# Side-chain substitutions in a nanobody against a DUF1801 domain-containing protein

A loop tyrosine stands out in the site considered here, an aromatic ring beside a helix rich in arginine, lysine and glutamate. It belongs to the target, a DUF1801 domain-containing protein from Actinomycetes. All structures and outcomes described below are computed predictions, and none comes from an experiment.

Target sequence: MAETSTGLSATERAAVKQRAKELRDQEKAGKSREAGTAAVLEAIAKLGDDDRSLAEGLHRVVGEVAPQLVPKTYYGFPGYANDEGKVVLFLKPSSKFKERYATFTFEDRSTLDDGDIWAVAFAAHRWSPAVEKKVRELVKAATA

Starting nanobody (VHH): EVQLVESGGGLVQAGGSLRLSCVASGITSGLKNMAWYRQPPGNERDWVATILRDMLYYADSVKGRFTVSRDNAKNTLYLQMNSLEPEDTATYYCWDDSDLIWGQGTLVTVSS

The two are predicted to dock like this:
């Protein structure tokens, strides 16, 4: 059995390699909202249409619903961090990984807990009023 | 709180081997998302190897020579370095990507 990681996509390996530069930039910027926002907007601008609509929508919703979160890229993905600098949620784009869908992913610092089982990742194709309604609910719950 | 302490650095001749250890205390997520970085004298910190969950990634410059592994019972991450070259001289840092914590570093010097 091939337990080594050679089966991961080239995109995933590139993201891991690029993480070194990302960490250096983020350490230099500290918790600067301006630097984090610039990095996230740059990441969003590189996305294909459907992924970009999701990332743009998420960016707007977070700014409206959870403005205390600071934009911060996470392995090159658009993300949003708490006051400890830890990413609470991010968008994993579909096109970069050649998948059917993008994913809104909520990390360990989110507050989506609901009993002993709850969802922390949500697939989406593109931004729409239905997606926006759901994302607003999720962001509010994840940051309560 | 999470703390990472590296050890095992030292002076070694080219062609030699060293095993670095990184002992984690206070870790809550296990050793799931861990990495080794190194900072050559006068240069920026460079990526060496990563364990992301169960997947292993290596920088091209060390692939085939370095092996990252972990022992969850001892909360320890390892870096086995074989066929060392003078260009591997650096301070090596352990990184916990889940908690965003660096260790203090351990110096490796490879003499020609």
């Amino acid at each position: 059995m091939a337990e080594t990681s050679t089966g991961l996509s080239a995109t995933e390996r590139a993201a891991v390699k690029q993480r070194a530069k990302e960490l250096r930039d983020q350490e230099k910027a500290g918790k600067s909202r301006e630097a984090g926002t610039a990095a996230v907007l740059e990441a969003i601008a590189k996305l294909g249409d459907d992924d970009r609509s999701l990332a743009e929508g998420l960016h707007r919703v977070v700014g409206e619903v959870a403005p205390q979160l600071v934009p911060k890229t996470y392995y090159g993905f658009p993300g949003y961090a708490n006051d400890e600098g830890k990413v609470v949620l991010f968008l994993k784009p579909s096109s970069k990984f050649k998948e059917r869908y993008a994913t809104f992913t909520f990390e360990d610092r989110s507050t989506l807990d609901d009993g002993d089982i709850w969802a922390v990742a949500f697939a989406a194709h593109r931004w729409s009023p239905a997606v926006e309604k759901k994302v607003r609910e999720l962001v509010k719950a994840a940051t309560a | 709180e999470v703390q990472l302490v590296e050890s095992g650095g030292g002076l070694v001749q080219a062609g030699g081997s060293l095993r670095l250890s990184c002992v984690a205390s206070g870790i809550t997520s296990g050793l799931k998302n861990m990495a080794w970085y190194r900072q050559p004298p006068g240069n920026e910190r460079d990526w060496v190897a990563t364990i992301l969950r169960d997947m292993l990634y290596y920088a091209d410059s060390v692939k085939g020579r370095f092996t990252v592994s972990r022992d969850n019972a001892k909360n320890t991450l390892y870096l086995q370095m074989n066929s060392l070259e003078p260009e591997d001289t650096a301070t090596y840092y352990c990184w916990d990507d889940s908690d965003l914590i660096w260790g203090q570093g351990t110096l490796v010097t490879v003499s020609s």

Numbering is sequential along each chain and follows no antibody scheme. The starting binder lays Tyr37, Trp47, Thr50, Tyr57 and Trp95 along the target helix between Arg13 and Leu23. Its framework residues Glu44 and Arg45 form salt bridges with target Arg24 and Glu27, while Asp97 in CDR3 engages target Arg19 and the loop tyrosine, Tyr75. Each candidate is made from, and compared with, the best design so far, called the template.

## Leucine 56 to isoleucine and serine 98 to tyrosine

Computed binding goes up with this pair, and the candidate becomes the template. In CDR3, Ser98 has no steady partner, whereas Tyr98 hydrogen-bonds to target Asp108 and rests against both it and Arg109. Position 56 in CDR2 makes no lasting contact in either form. The longer reach of tyrosine is a plausible explanation, although neither substitution is tested alone.

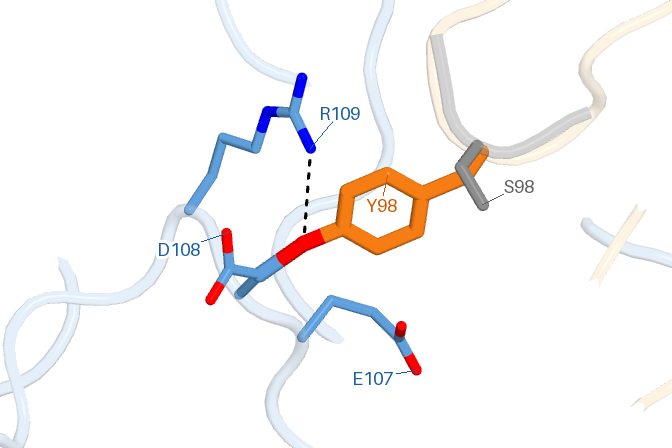
Serine 98 to tyrosine, with the old side chain in gray, the new one in orange, and target Glu107, Asp108 and Arg109 in blue. In every panel, a dashed line is a polar contact in that particular model; the text follows the consensus of the predictions, so the two can differ.

## Tyrosine 57 to asparagine and tyrosine 98 to asparagine

The double asparagine candidate is far inferior by the score. In the template, Tyr57 of CDR2 lies against target Ser9, Glu12 and Arg13 and hydrogen-bonds to Glu12, while binder Tyr98 reaches target Asp108. Asparagine can form hydrogen bonds but may be too short to span these gaps. The candidate cannot be placed reliably, so its own contacts are unknown.

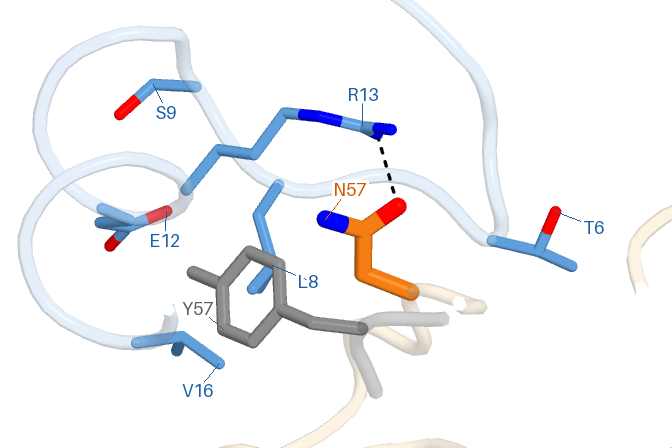
Tyrosine 57 to asparagine, near target Ser9, Glu12 and Arg13.

## Threonine 50 to isoleucine, tyrosine 57 to serine and aspartate 99 to tyrosine

These substitutions are predicted to diminish binding greatly. The template's Thr50 in CDR2 touches target Val16, and its Asp99 in CDR3 forms a salt bridge with target Arg109. No dependable complex emerges, but losing that acid, removing the ring at binder position 57 and adding bulk at position 50 could each contribute.

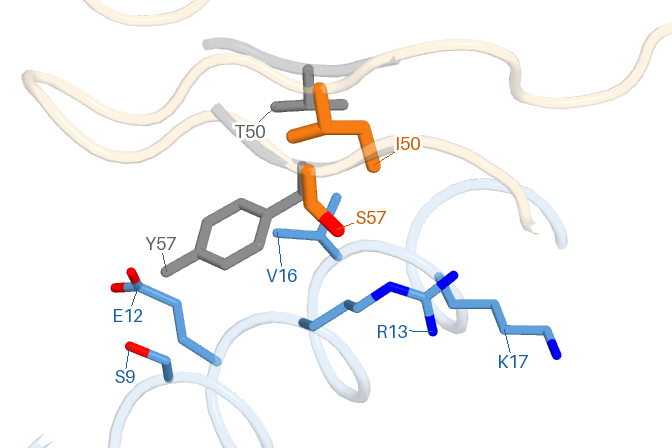
Tyrosine 57 to serine and threonine 50 to isoleucine, overlaid on the template pose near target Glu12, Arg13 and Val16.

## Tyrosine 98 to phenylalanine and aspartate 99 to leucine

The calculation strongly disfavors this more hydrophobic CDR3 and leaves its placement unresolved. Phenylalanine keeps the ring but lacks the hydroxyl that presumably bonds to target Asp108, and leucine cannot pair with target Arg109. This charged loop appears to prefer polar partners.

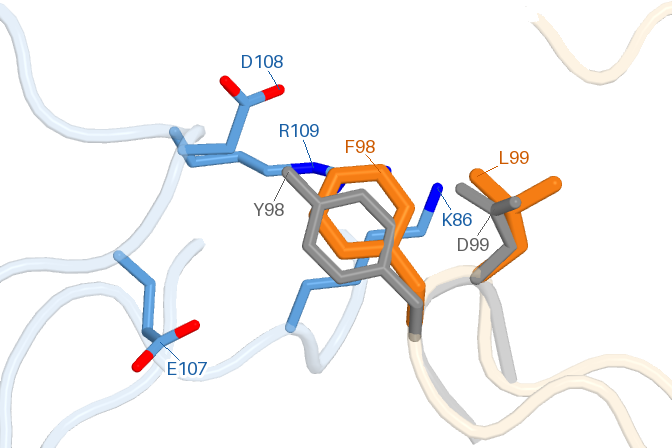
Tyrosine 98 to phenylalanine and aspartate 99 to leucine, overlaid on the template pose beside target Asp108 and Arg109.

## Tyrosine 57 to serine and tyrosine 98 to isoleucine

By the model, this candidate is much less likely to bind. Its orientation is uncertain, and the tyrosines that hydrogen-bond to target Glu12 and Asp108 are again both absent. A small alcohol and a branched hydrocarbon seem unable to replace two rings that offer broad surfaces with polar tips.

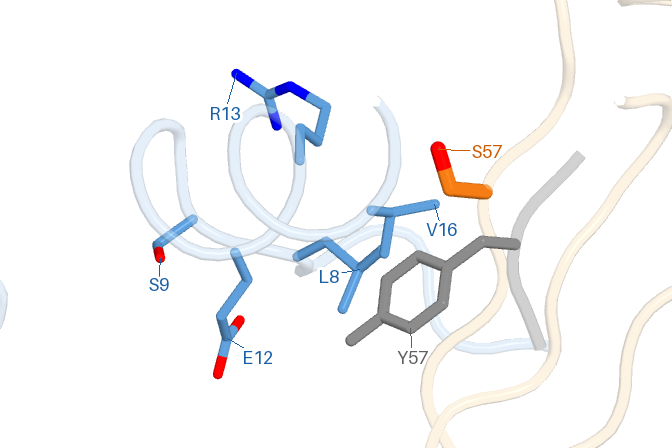
Tyrosine 57 to serine, with target Ser9, Glu12 and Arg13.

## Threonine 50 to valine and aspartate 99 to glutamine

Computed binding goes down sharply with this pair, and no trustworthy structure results. Valine preserves the shape of threonine next to target Val16 but drops its hydroxyl. Glutamine stays polar but lacks the charge for a salt bridge with target Arg109. Either loss could matter, however conservative the exchanges look.

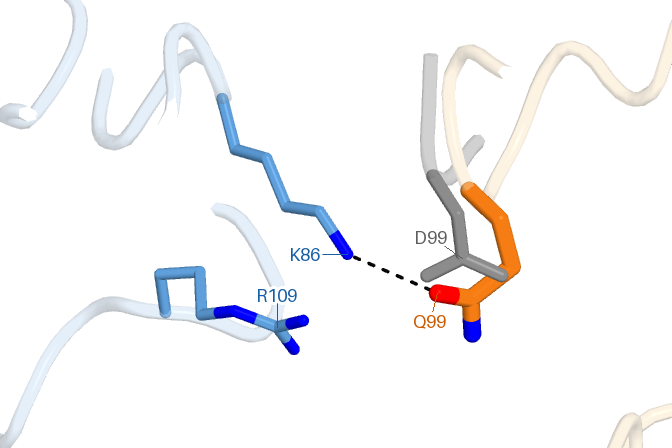
Aspartate 99 to glutamine, near target Lys86 and Arg109.

## Asparagine 33 to aspartate, leucine 52 to alanine and aspartate 97 to glutamate

This combination is heavily disfavored by the calculation, which settles on no clear arrangement. In the template, Asn33 of CDR1 grazes target Tyr74, Leu52 of CDR2 leans on target Glu12, and Asp97 links target Arg19 and Tyr75. Glutamate keeps the charge, but its extra methylene may misplace the carboxylate. Reduced packing by alanine and the added acid in CDR1 are other possible causes.

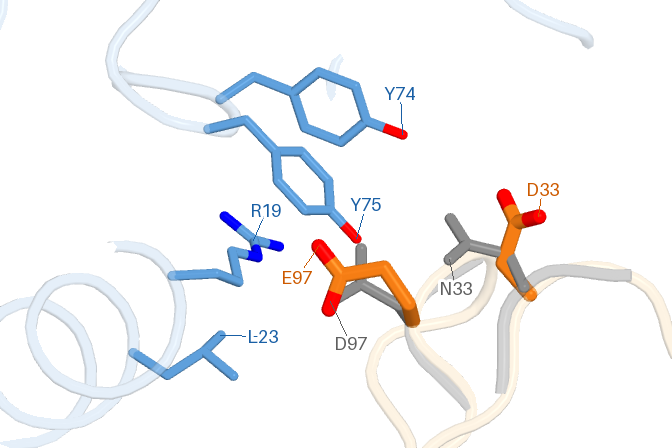
Aspartate 97 to glutamate and asparagine 33 to aspartate, superposed on the template pose near target Arg19, Tyr74 and Tyr75.

## Leucine 52 to phenylalanine and aspartate 97 to histidine

Introducing these two rings is predicted to diminish binding severely. Histidine cannot reproduce the salt bridge from binder Asp97 to target Arg19, and phenylalanine may crowd target Glu12. Both readings rest on the template, since the candidate's geometry is undetermined.

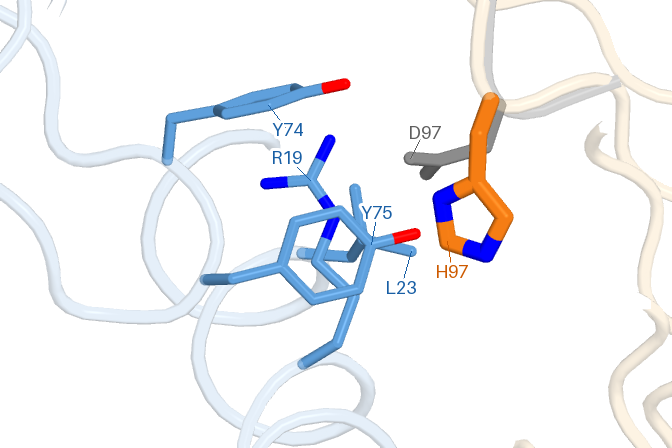
Aspartate 97 to histidine, overlaid on the template pose beside target Arg19 and Tyr75.

## Methionine 55 to histidine, tyrosine 57 to methionine and leucine 100 to glutamine

This candidate is superior by the score and becomes the template. In CDR2, Met55 only brushes target Ser9 and Glu12, whereas His55 hydrogen-bonds to the backbone of target Thr6 and lies against Gly7 and Leu8. Binder Met57 gives up the tyrosine's bond to target Glu12 and contacts Ser5, Arg13, Val16 and Lys17. In CDR3, Gln100 keeps leucine's contact with target Lys86 and adds packing and a hydrogen bond to the backbone of Val87.

The binder also shifts. Its Glu44 gains a salt bridge with target Lys28, and its Trp47 trades target Lys17 for Ala20. Backbone hydrogen bonds from binder Arg45 and Tyr58 to target Arg24 and Arg13 disappear. Pairing polar side chains with available loop backbone may explain the gain, but no single substitution can be credited.

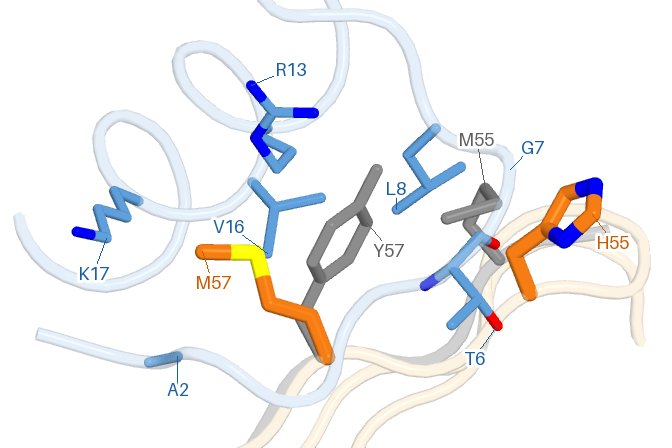
Tyrosine 57 to methionine and methionine 55 to histidine, with the old binder laid onto the new pose near target Thr6, Leu8, Arg13 and Val16.

## Histidine 55 to methionine, methionine 57 to leucine and glutamine 100 to glutamate

With these substitutions computed binding goes down steeply, and the model finds no convincing fit. Methionine lacks histidine's donor for the backbone of target Thr6, and glutamate lacks glutamine's donor for that of target Val87. Branched leucine may also follow the helix less easily than flexible methionine.

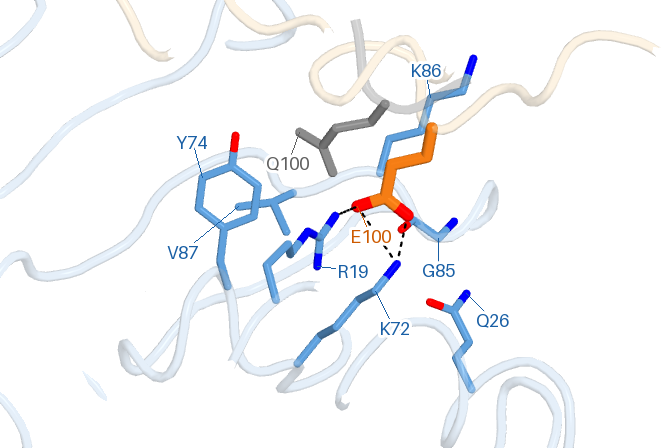
Glutamine 100 to glutamate, near target Gly85, Lys86 and Val87.

## Asparagine 33 to isoleucine and arginine 53 to leucine

The candidate with these two hydrocarbon side chains is far less likely to bind, by the model. In the shifted template, Asn33 hydrogen-bonds to target Tyr75, and Arg53 of CDR2 forms a salt bridge with target Glu12. Neither replacement can make such bonds, which may be why no well-defined complex appears.

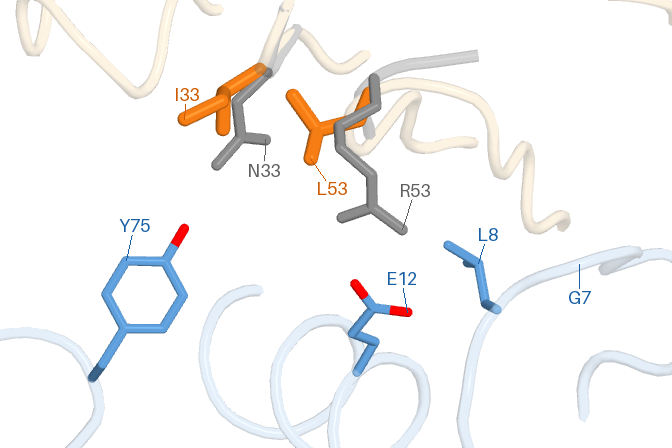
Asparagine 33 to isoleucine and arginine 53 to leucine, superposed on the template pose with target Glu12 and Tyr75.

## Leucine 52 to phenylalanine, histidine 55 to methionine and tyrosine 98 to serine

By the score, this trio is greatly inferior, and its position on the target is unclear. Binder Leu52 now fits against target Leu8 and Glu12, where phenylalanine may be too bulky. The other substitutions probably forfeit the hydrogen bonds to target Thr6 and Asp108.

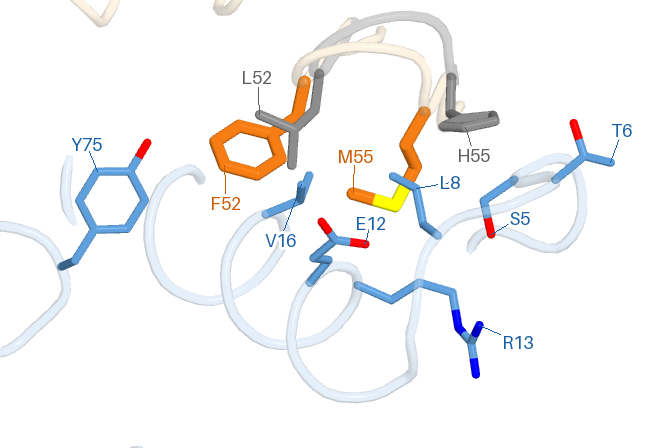
Histidine 55 to methionine and leucine 52 to phenylalanine, overlaid on the template pose near target Thr6, Leu8 and Glu12.

## Threonine 50 to isoleucine and arginine 53 to lysine

This CDR2 pair is predicted to diminish binding by a wide margin. Lysine retains the charge facing target Glu12 but lacks arginine's reach and forked hydrogen-bonding group, while isoleucine adds bulk beside target Val16. Neither is tested alone, and no reliable structure is available to distinguish these explanations.

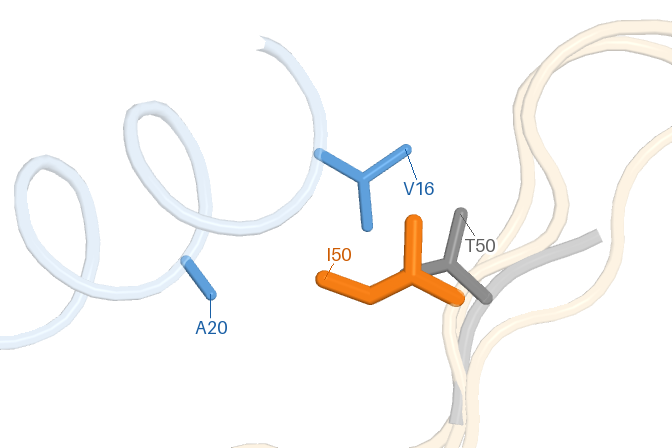
Threonine 50 to isoleucine, superposed on the template pose beside target Val16 and Ala20.

## Tyrosine 58 to tryptophan, tyrosine 98 to arginine and glutamine 100 to alanine

The calculation disfavors this candidate. Binder Tyr58 in CDR2 rests on target Thr4, whereas tryptophan only skims Ser5. Binder Arg98 hardly meets target Asp108 despite their opposite charges. Alanine loses glutamine's hold on target Val87, and binder Tyr37 leaves target Leu23. New backbone hydrogen bonds from binder Asp99 and Ala100 to target Lys86 apparently do not compensate.

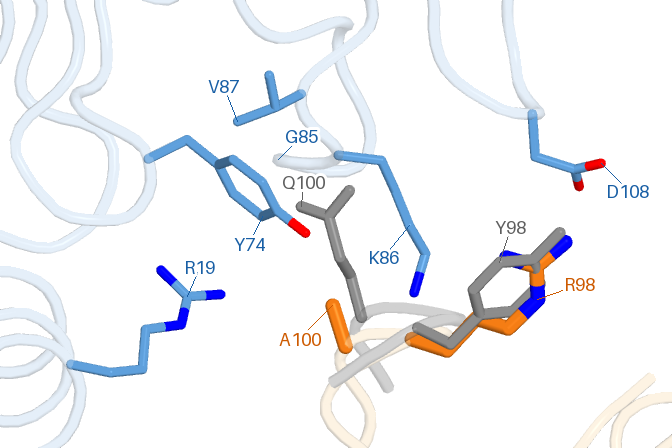
Glutamine 100 to alanine and tyrosine 98 to arginine, with target Lys86, Val87 and Asp108.

## Leucine 52 to alanine, tyrosine 58 to alanine and glutamine 100 to leucine

Computed binding goes far down for this combination, which yields no credible placement. The alanines remove most of the side chains that meet target Leu8, Glu12 and Thr4. Leucine, although present at position 100 in earlier templates, has no amide to offer the backbone of target Val87.

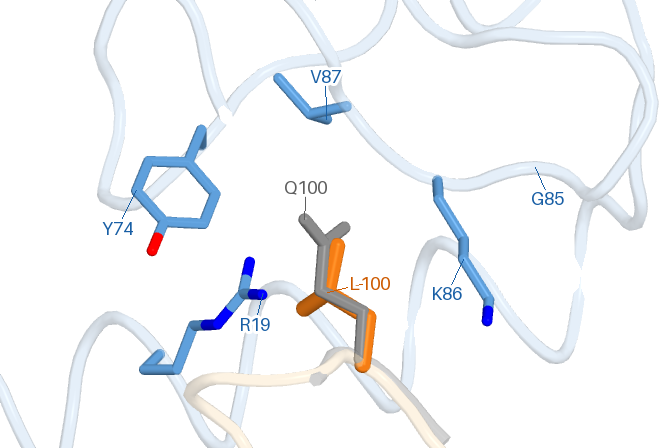
Glutamine 100 to leucine, overlaid on the template pose near target Lys86 and Val87.

## Leucine 52 to histidine and tryptophan 95 to isoleucine

The model rates this candidate much less likely to bind and cannot orient it with confidence. Trp95 of CDR3 covers target Leu23, which the smaller isoleucine may not reach. Histidine meanwhile puts a polar ring where leucine nestles against target Leu8 and Glu12.

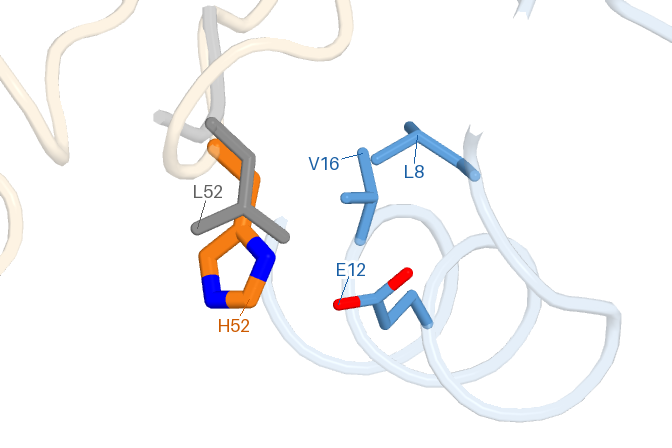
Leucine 52 to histidine, superposed on the template pose with target Leu8, Glu12 and Val16.

## Asparagine 33 to histidine and isoleucine 56 to valine

Together these substitutions are predicted to boost binding, and both pass into the template. Binder His33 only grazes target Tyr75, to which asparagine makes a hydrogen bond, and binder Val56 loses isoleucine's faint contact with target Thr4, Ser5 and Thr6. The contacts do not explain the improvement.

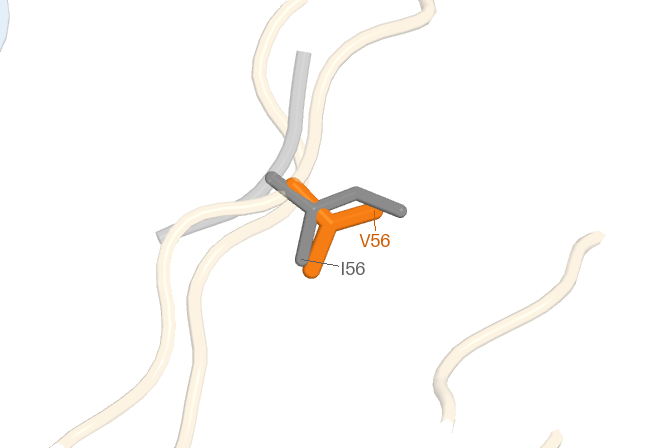
Isoleucine 56 to valine, with no target residue close enough to be drawn.

## Leucine 52 to glutamate and arginine 53 to aspartate

The doubly acidic candidate is far inferior by the score and has no secure placement. Both original side chains contact target Glu12, leucine by packing and arginine through a salt bridge. Two carboxylates there would probably turn attraction into repulsion.

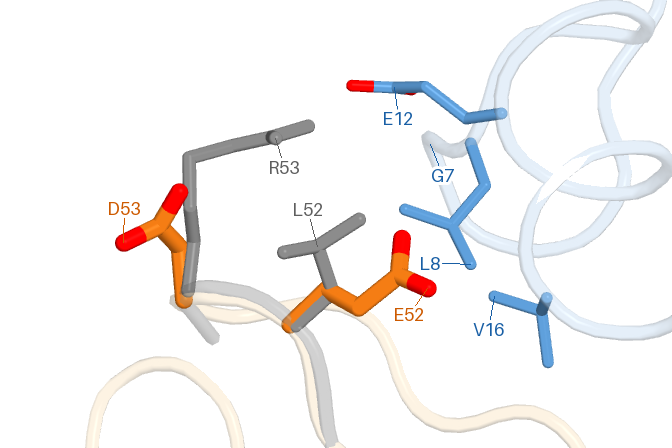
Leucine 52 to glutamate and arginine 53 to aspartate, overlaid on the template pose near target Leu8 and Glu12.

## The resulting design and the preferences of the site

The best design is the candidate that adds His33 and Val56 to the inherited His55, Met57, Tyr98 and Gln100. It is far superior to the starting nanobody by the score, although its interface is predicted with only moderate confidence.

Final sequence: EVQLVESGGGLVQAGGSLRLSCVASGITSGLKHMAWYRQPPGNERDWVATILRDHVMYADSVKGRFTVSRDNAKNTLYLQMNSLEPEDTATYYCWDDYDQIWGQGTLVTVSS

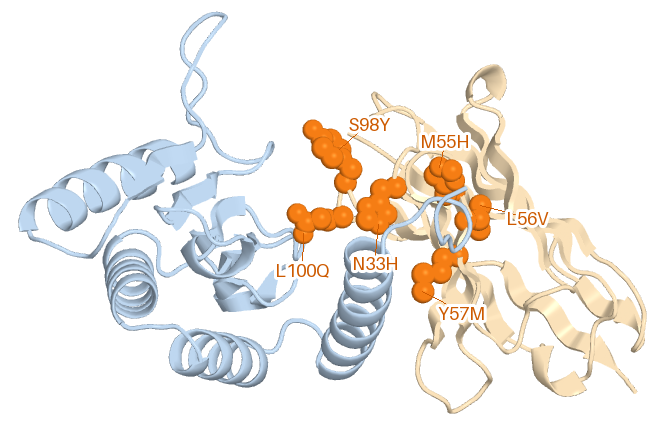
The whole final complex, with the target in pale blue, the binder in pale orange and side chains that differ from the start as orange spheres.

The predictions favor a binder that covers the nonpolar face of the target helix and pairs with the charges around it. Binder Tyr37, Trp47, Thr50, Met57 and Trp95 cover target Val16, Ala20 and Leu23, while binder Leu52 supplies a medium-sized aliphatic group against target Leu8. Basic Arg53 and Arg45 on the binder meet target Glu12 and Glu27, the latter also bonded by binder Trp102. The binder's acidic Glu44 pairs with target Arg24 and Lys28, and its short Asp97 serves both target Arg19 and Tyr75.

At the target's loops, the predictions favor polar side chains with enough reach: binder His55 and Gln100 for the backbone of target Thr6 and Val87, and binder Asp99 beside target Arg109. Tyrosine also appears preferred at binder position 98, although it is not among the final design's main contacts.

The calculations weigh against an acidic pair facing target Glu12, against removing hydrogen-bond donors at the loops, and against replacing binder Thr50, Leu52, Arg53 or Asp97, even with similar residues. Because every candidate carries more than one substitution, these preferences are inferences from combinations and remain unproven for any single position.